# Nanobody swaps against a Flavobacteriaceae sorting domain protein

The target is a secretion system C-terminal sorting domain-containing protein from Flavobacteriaceae.

Target sequence: MKKIYILFLMTFCLLVSAQEKVVNLPMQNSNIPQIADFKLYPNPVADRTVYITTKENKAKDIVVYNIFGEVVLKQRLIAKQLNISKLIPGMYLMQVTENKKTVTRKLVVK

Starting nanobody, the binder, numbered sequentially: QVQLVETGGGLVQPGGSLRLSCTASGFDFGNSILTWYRQAPGKQRELVAVIFPGAGFTNYTDSVRGRFTISRDNTKNMVYLQMNSLKPEDTAVYYCNVRGNSSWGQGTQVTVSS

Folding the sequences together gives this model.
Amino acid sequence: MKKIYILFLMTFCLLVSAQEKVVNLPMQNSNIPQIADFKLYPNPVADRTVYITTKENKAKDIVVYNIFGEVVLKQRLIAKQLNISKLIPGMYLMQVTENKKTVTRKLVVK
Amino acid sequence: QVQLVETGGGLVQPGGSLRLSCTASGFDFGNSILTWYRQAPGKQRELVAVIFPGAGFTNYTDSVRGRFTISRDNTKNMVYLQMNSLKPEDTAVYYCNVRGNSSWGQGTQVTVSS
Repeated sequence: MKKIYILFLMTFCLLVSAQEKVVNLPMQNSNIPQIADFKLYPNPVADRTVYITTKENKAKDIVVYNIFGEVVLKQRLIAKQLNISKLIPGMYLMQVTENKKTVTRKLVVK
Repeated sequence: QVQLVETGGGLVQPGGSLRLSCTASGFDFGNSILTWYRQAPGKQRELVAVIFPGAGFTNYTDSVRGRFTISRDNTKNMVYLQMNSLKPEDTAVYYCNVRGNSSWGQGTQVTVSS
């Protein structure tokens, strides 16, 4: 009786520890933006222009990928306005680098 | 100096499972798009799966969607391909890569045969 109870308690502790390890996996860190006050709007976007703003609002390196990871737009952006008229409707991934900090966001073009 | 080493291939029966691993070095792994490709005899190399940095968005070619899962471990610089419900059509040499790199590793052979 006590040995079975101890085994269940040890198994429960291992399950809790496994949950904590899963919670602490890099995926939580990968969802945290490294660029303060990053905003991408409008999203979804119907027009040819999106706006990218940050707390520092410095020059940014923009790379837009299709859902297969191919580059479809690459631009250094000094202003906040990005022309996306080359993009056909669909879902994209935008990677923005400012001052050696990088964030990745979904971009939906209608 | 991009280096990519694939392991985990083997012989498996239809319906079986394999997990492929790729050890990566020589680039900024945490901010890179990682891929798996495969090449069957007499065919062109084809994209199988892709995983993005940050939020970890994934996508798959239609023939493996729902059966294969790409994942990454940024602390170990590793990318994985879990392959379930394997079919003879999945027989190929599998390669990992990083977007922007034009060189290929040795790959790992996956053979699905009854």

All structures and binding outcomes here are computed predictions, not measurements.

## Pro53Ala and Gly54Leu

What happens when these neighbors in the binder's CDR2 loop change together?

Prediction: The mutant ranks far below the starting design. Pro53 only grazes target Gln95 and Thr104, Gly54 has no consistent contact, and the mutant cannot be placed reliably. Proline restricts a backbone and glycine permits unusual turns, so the swaps may disturb the loop's shape.

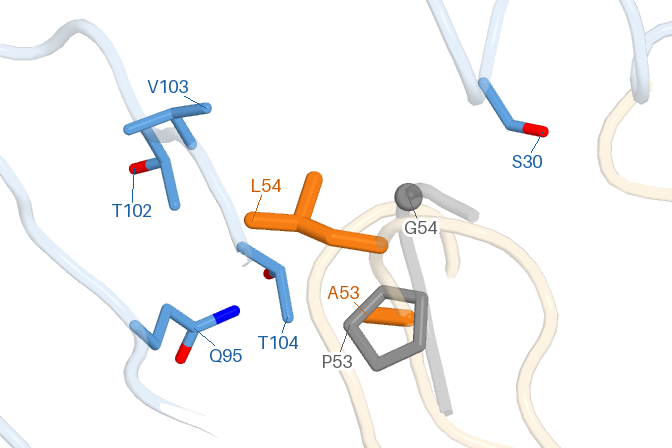
Pro53Ala and Gly54Leu on the earlier pose near target Gln95 and Thr104, with old side chains gray, new ones orange and target residues blue. Only one of the repeated predictions is pictured each time, with dashes for its possible hydrogen bonds; the description keeps to bonds found in a majority of the models.

## Gly54Pro and Phe57Arg

How do a proline and an arginine fare in CDR2?

Prediction: The loss against the starting design is large. Binder Phe57 rests on a hydrophobic patch of target Ile67, Met91 and Leu93, while the mutant has no dependable pose. Charged arginine probably suits that patch poorly, though proline could also distort the loop.

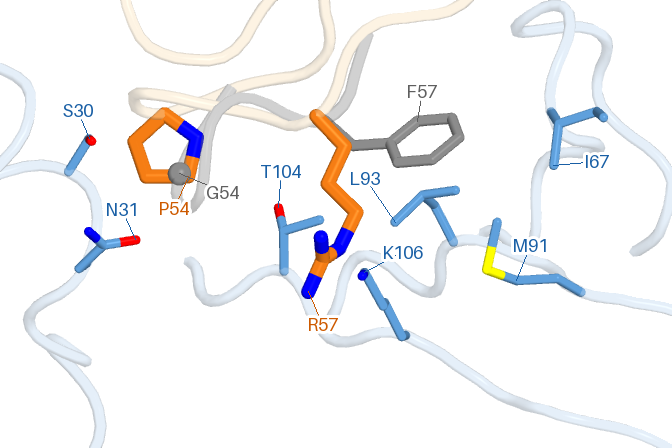
Gly54Pro and Phe57Arg on the earlier pose, near target Ile67, Met91 and Leu93.

## Gly30Asp and Gly56Asp

What if one glycine in CDR1 and one in CDR2 become aspartate?

Prediction: This mutant outperforms the start in silico and becomes the best design so far. Neither glycine holds a steady contact. The pose shifts, with binder Asp30 meeting target Ile32 and binder Phe57 also reaching target Lys106. Asp56 has no stable partner, and this pair cannot show which swap helps.

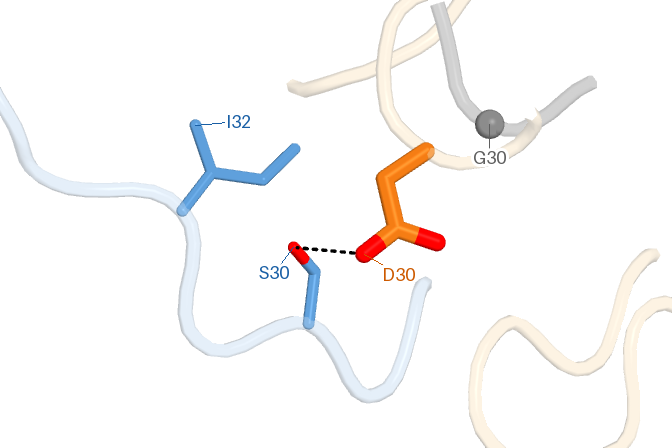
Gly30Asp with target Ser30 and Ile32.

## Phe52Met

Can methionine stand in for this CDR2 phenylalanine?

Prediction: The mutant scores far below the best design so far. Binder Phe52 lies against target Tyr65, Gly69 and Leu93, and this swap alone leaves the pose uncertain. Methionine is also hydrophobic, so the site seems to need the ring's flat, rigid shape.

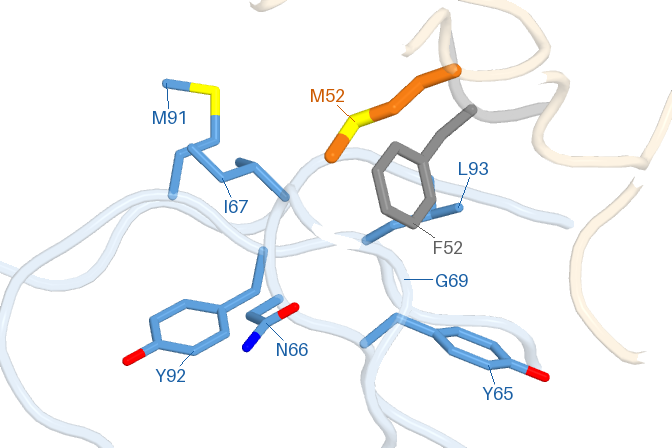
Phe52Met with target Tyr65, Gly69 and Leu93.

## Phe52Gly and Gly54Ser

What follows from removing one CDR2 side chain and adding a small one nearby?

Prediction: The effect is strongly negative, and no reliable pose emerges. Glycine offers nothing to replace the ring against target Tyr65 and Leu93. That probably matters more than losing binder Gly54's faint contact with target Thr104.

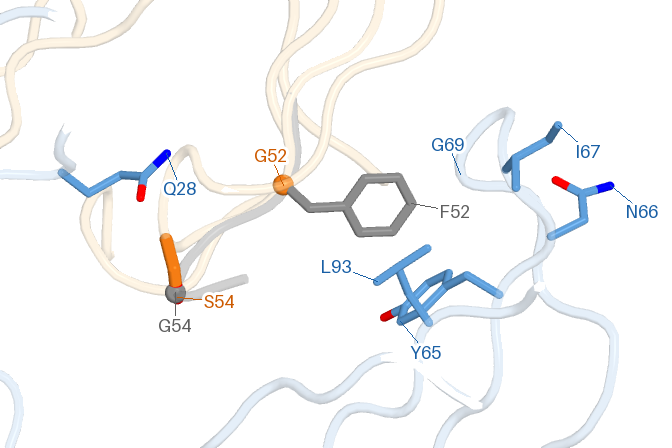
Phe52Gly and Gly54Ser on the earlier pose, near target Tyr65, Gly69 and Leu93.

## Asp30Phe and Phe52Leu

How does the binder respond to a ring in CDR1 and a leucine in CDR2?

Prediction: It ranks far lower. Asp30 touches target Ile32 and Phe52 covers target Leu93 and Tyr65, but the mutant's placement is uncertain. Like methionine, leucine may be a poor match for the ring's shape, although Phe30 could contribute too.

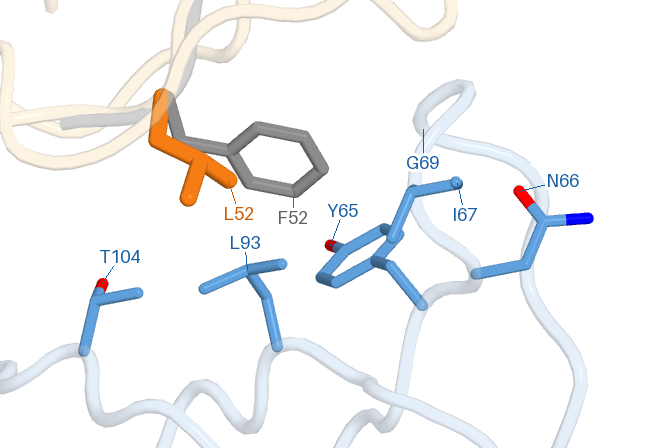
Phe52Leu on the earlier pose, near target Tyr65, Gly69 and Leu93.

## Asp30Val and Phe52Glu

What about valine and glutamate at those same positions?

Prediction: The mutant underperforms badly in silico, with no trustworthy pose. Glutamate would bring a charge to the largely nonpolar site at target Tyr65 and Leu93, where shedding water is costly. Any effect of valine near target Ile32 cannot be separated out.

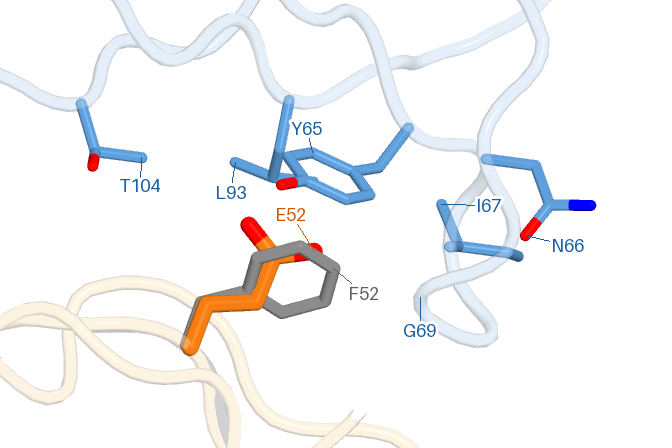
Phe52Glu on the earlier pose, near target Tyr65, Gly69 and Leu93.

## Phe57Trp and Asn59Val

How does CDR2 fare with a larger ring and a nonpolar neighbor?

Prediction: The loss is large, and the complex has no convincing arrangement. Binder Asn59 contacts target Ile67 and Phe68 and hydrogen-bonds to the Ile67 backbone, which a valine side chain cannot do. Tryptophan may also crowd the patch that Phe57 covers.

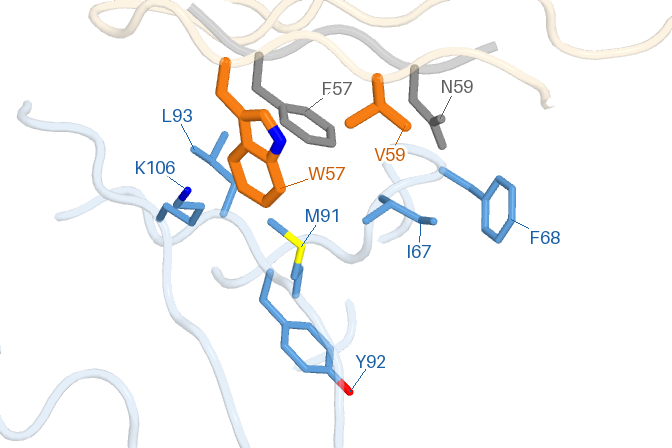
Phe57Trp and Asn59Val with target Ile67, Phe68, Met91 and Leu93.

## Asp30Arg and Pro53Arg

What does an arginine in each of CDR1 and CDR2 do?

Prediction: The mutant ranks below the best design so far. The pose moves, and Arg30 lacks Asp30's contact with target Ile32. Arg53 reaches Ile32 instead, without Pro53's backbone hydrogen bond to target Thr104. Binder Asn31 also loses target Gln95 and Thr102, and binder Phe57 loses target Lys106, so the new contact seems a poor trade.

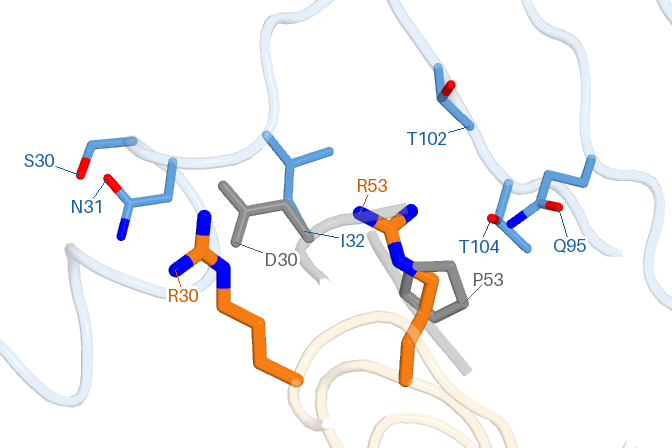
Asp30Arg and Pro53Arg with target Ile32, Gln95, Thr102 and Thr104.

## Ile33Val

What happens when this CDR1 side chain is one carbon shorter?

Prediction: The effect is positive, and the mutant is now the best design so far. Both isoleucine and valine sit against target Tyr65, so the contacts do not explain the gain. The smaller branched side chain may simply fit more comfortably.

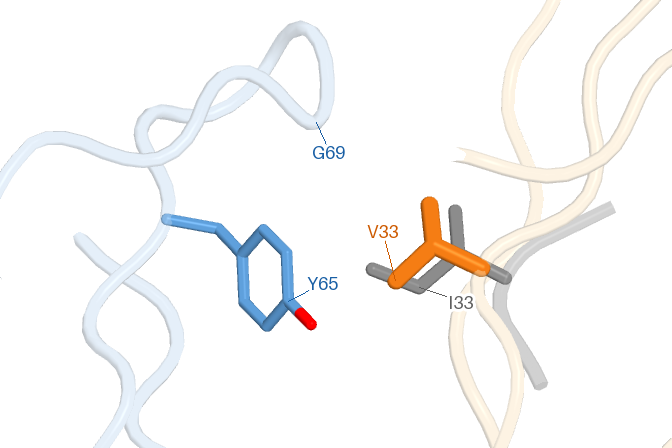
Ile33Val with target Tyr65 and Gly69.

## Gly54Gln and Arg99Gly

What if CDR2 gains a side chain while CDR3 gives one up?

Prediction: The mutant scores lower. Gly54 only brushes target Ser30, whereas Gln54 meets target Ile32 in a shifted pose. Gly99 loses Arg99's hydrogen bonds to the backbone of target Phe68 and Gly69, and binder Asn59 no longer nestles against target Ile67. Those losses plausibly outweigh the addition.

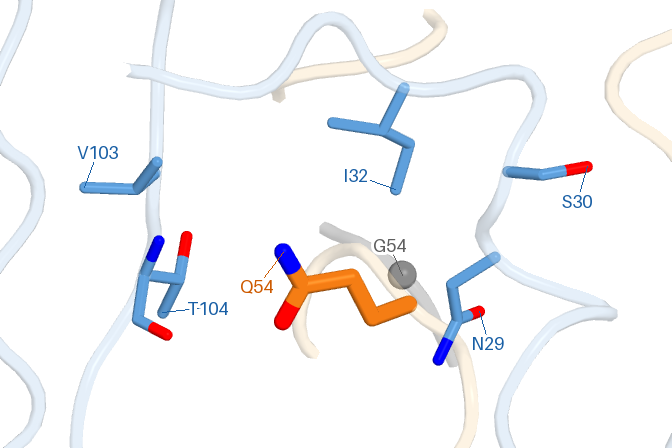
Gly54Gln with target Ser30, Ile32 and Thr104.

## Leu34Met and Ala55Val

How do two hydrophobic swaps, in CDR1 and CDR2, play out?

Prediction: The mutant ranks higher and takes over as the best design so far. Ala55 has no regular partner, but Val55 reaches target Thr104 and Lys106, both of which offer some nonpolar surface. Neither Leu34 nor Met34 holds a target contact. Valine is the more visible explanation, though methionine could act indirectly.

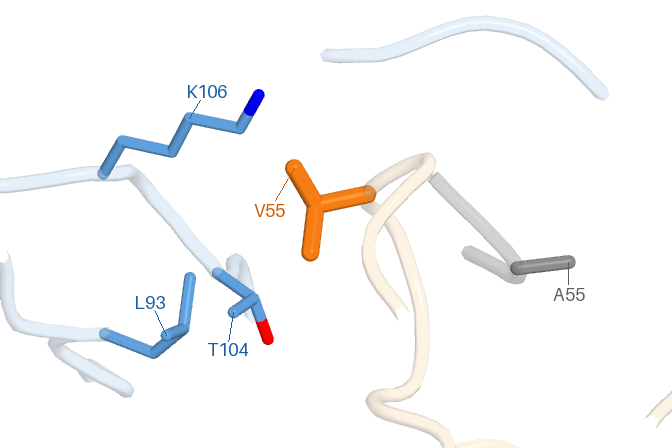
Ala55Val with target Thr104 and Lys106, the old binder overlaid on the new pose.

## Pro53His and Arg99His

What do histidines in CDR2 and CDR3 bring?

Prediction: They bring a large loss. In a shifted pose, His53 keeps the backbone bond to target Thr104 and adds target Ile32, while binder Val55 gains target Leu93. His99 touches target Tyr65 and Val71 but lacks arginine's hydrogen bonds to target Phe68 and Gly69. Extra packing apparently does not make up for them.

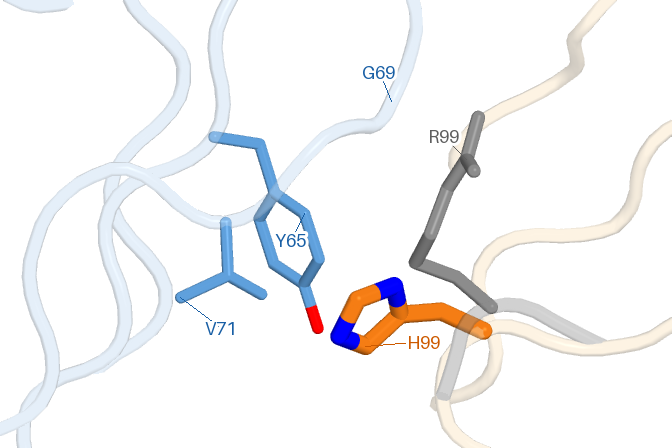
Arg99His with target Tyr65, Gly69 and Val71, the old binder overlaid on the new pose.

## Val33Ile and Pro53Tyr

What happens if isoleucine returns to CDR1 and tyrosine enters CDR2?

Prediction: The mutant falls far below the best design so far. Ile33 touches target Gly69 as well as Tyr65, but Tyr53 only skims target Gln95 and Thr104, without the backbone bond. As the pose moves, binder Asn31 loses target Thr102 and binder Asn59 loses target Phe68. Isoleucine already ranked below valine, and the bulky tyrosine may add to the cost.

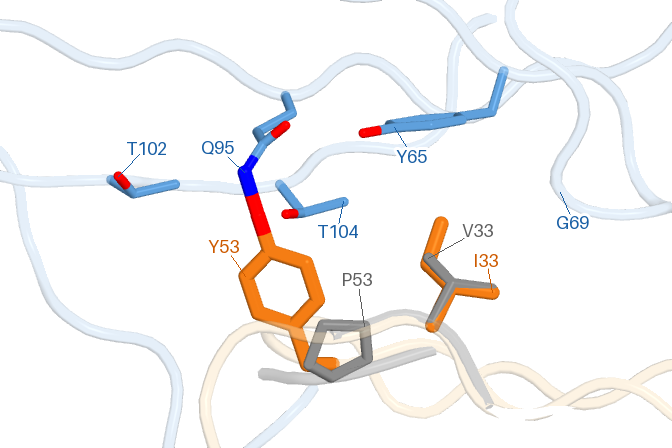
Val33Ile and Pro53Tyr with target Tyr65, Gln95 and Thr104, the old binder overlaid on the new pose.

## Asn31Tyr and Gly54Asp

How does a CDR1 tyrosine combine with a CDR2 aspartate?

Prediction: The pair underperforms in silico. Tyr31 retains Asn31's backbone bond to target Gln95 and its contact with target Thr102. Asp54 hydrogen-bonds to target Thr104, which glycine only grazes, while binder Val55 loses target Lys106. The contacts leave the loss largely unexplained, though the loop may prefer glycine's flexibility.

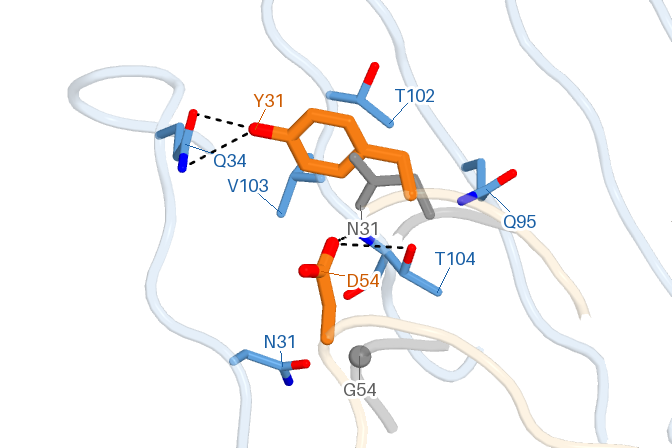
Asn31Tyr and Gly54Asp with target Gln95, Thr102 and Thr104.

## Asp56Gly

What happens when this CDR2 position alone reverts to glycine?

Prediction: The effect is negative. Asp56 makes only marginal contact with target Lys106, and glycine makes no lasting one. Yet binder Pro53 loses its bond to target Thr104, and binder Phe57 loses Lys106. Aspartate may steady the loop or help position it through attraction to the lysine.

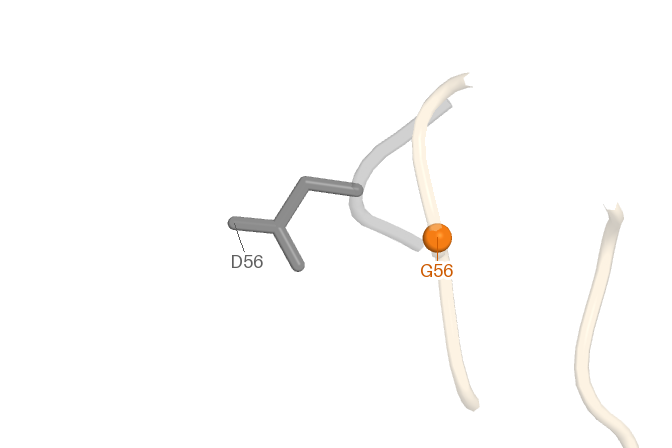
Asp56Gly, with no target residue near enough to be drawn.

## Val50Ser and Arg99Thr

How do small hydroxyl side chains fare in CDR2 and CDR3?

Prediction: The mutant scores far lower. Val50 presses on target Phe68, which Ser50 scarcely reaches. Thr99 touches target Tyr65 and keeps a hydrogen bond to target Gly69, but not to Phe68. Binder Phe52 gains target Ile67, while binder Val55 loses target Lys106. Both swaps appear to loosen the hold on Phe68.

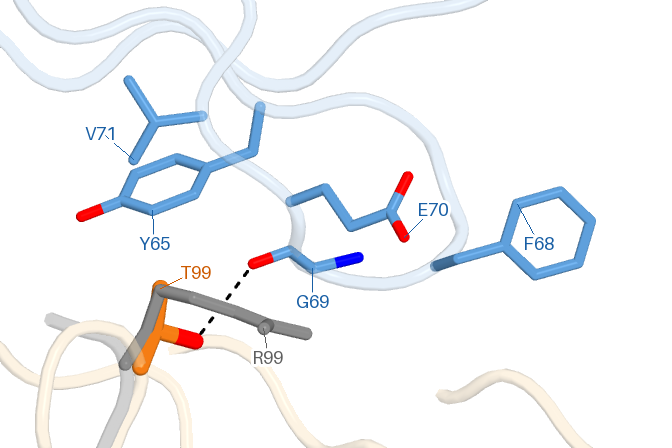
Arg99Thr with target Tyr65, Phe68 and Gly69.

## Phe57Asn

Can a small polar residue replace this CDR2 ring?

Prediction: The swap gives a large loss. Phe57 spans target Ile67, Met91, Leu93 and Lys106, whereas asparagine only brushes the last two. Binder Phe52 picks up Ile67, but binder Val55 loses Lys106. The patch seems to need broad hydrophobic cover.

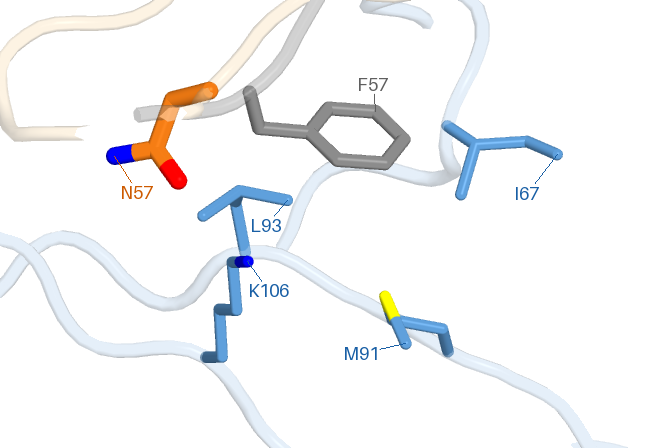
Phe57Asn with target Ile67, Met91, Leu93 and Lys106.

## Phe52Thr and Pro53Gly

What if these adjacent CDR2 residues both become smaller?

Prediction: The mutant ranks far lower and has no dependable pose. Threonine is unlikely to cover target Tyr65, Gly69 and Leu93 as the ring does. Glycine may also loosen the backbone that bonds to target Thr104.

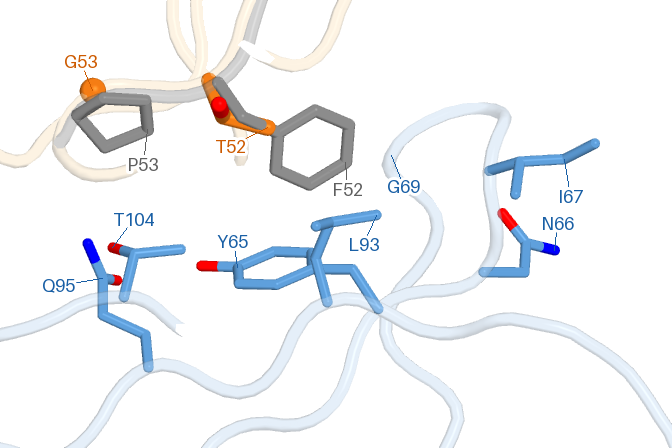
Phe52Thr and Pro53Gly on the earlier pose, near target Tyr65, Leu93 and Thr104.

## The final design and what the target wants

The overall best design carries Gly30Asp, Ile33Val, Leu34Met, Ala55Val and Gly56Asp. It ranks far above the start, and its interface is predicted with confidence.

Final sequence: QVQLVETGGGLVQPGGSLRLSCTASGFDFDNSVMTWYRQAPGKQRELVAVIFPGVDFTNYTDSVRGRFTISRDNTKNMVYLQMNSLKPEDTAVYYCNVRGNSSWGQGTQVTVSS

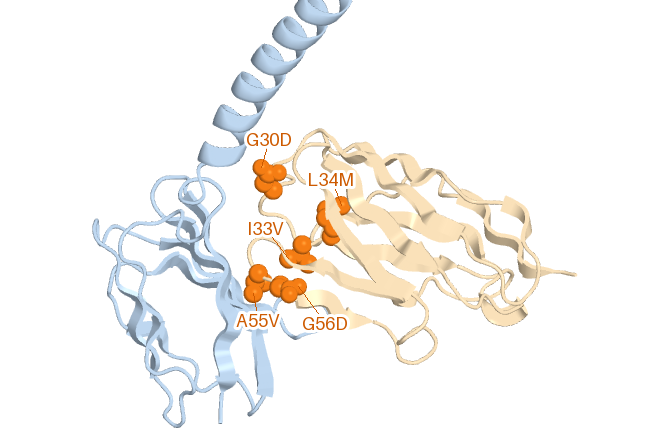
The final complex, with the target pale blue, the binder pale orange and side chains that differ from the start as orange spheres.

The predictions favor two phenylalanines in the binder's CDR2: Phe52 against target Tyr65, Gly69 and Leu93, and Phe57 across target Ile67, Met91, Leu93 and Lys106. Smaller hydrophobic residues surround them. Binder Leu47, in the framework, and Val50 meet target Phe68, binder Val33 meets target Tyr65, and binder Val55 meets target Thr104 and Lys106.

They also favor keeping the hydrogen bonds. Binder Asn59 and Arg99 engage the backbone of the target loop from Ile67 to Gly69, while the backbones of binder Asn31 and Pro53 bond to target Gln95 and Thr104, respectively. Binder Asp56 is preferred over glycine despite little direct contact.

The clearest swaps to avoid are those that remove either phenylalanine ring. Every mutant that replaces binder Pro53, Gly54 or Arg99 also ranks lower, although each carries a second swap. Added contacts are no guarantee of a predicted gain, especially when established ones are lost.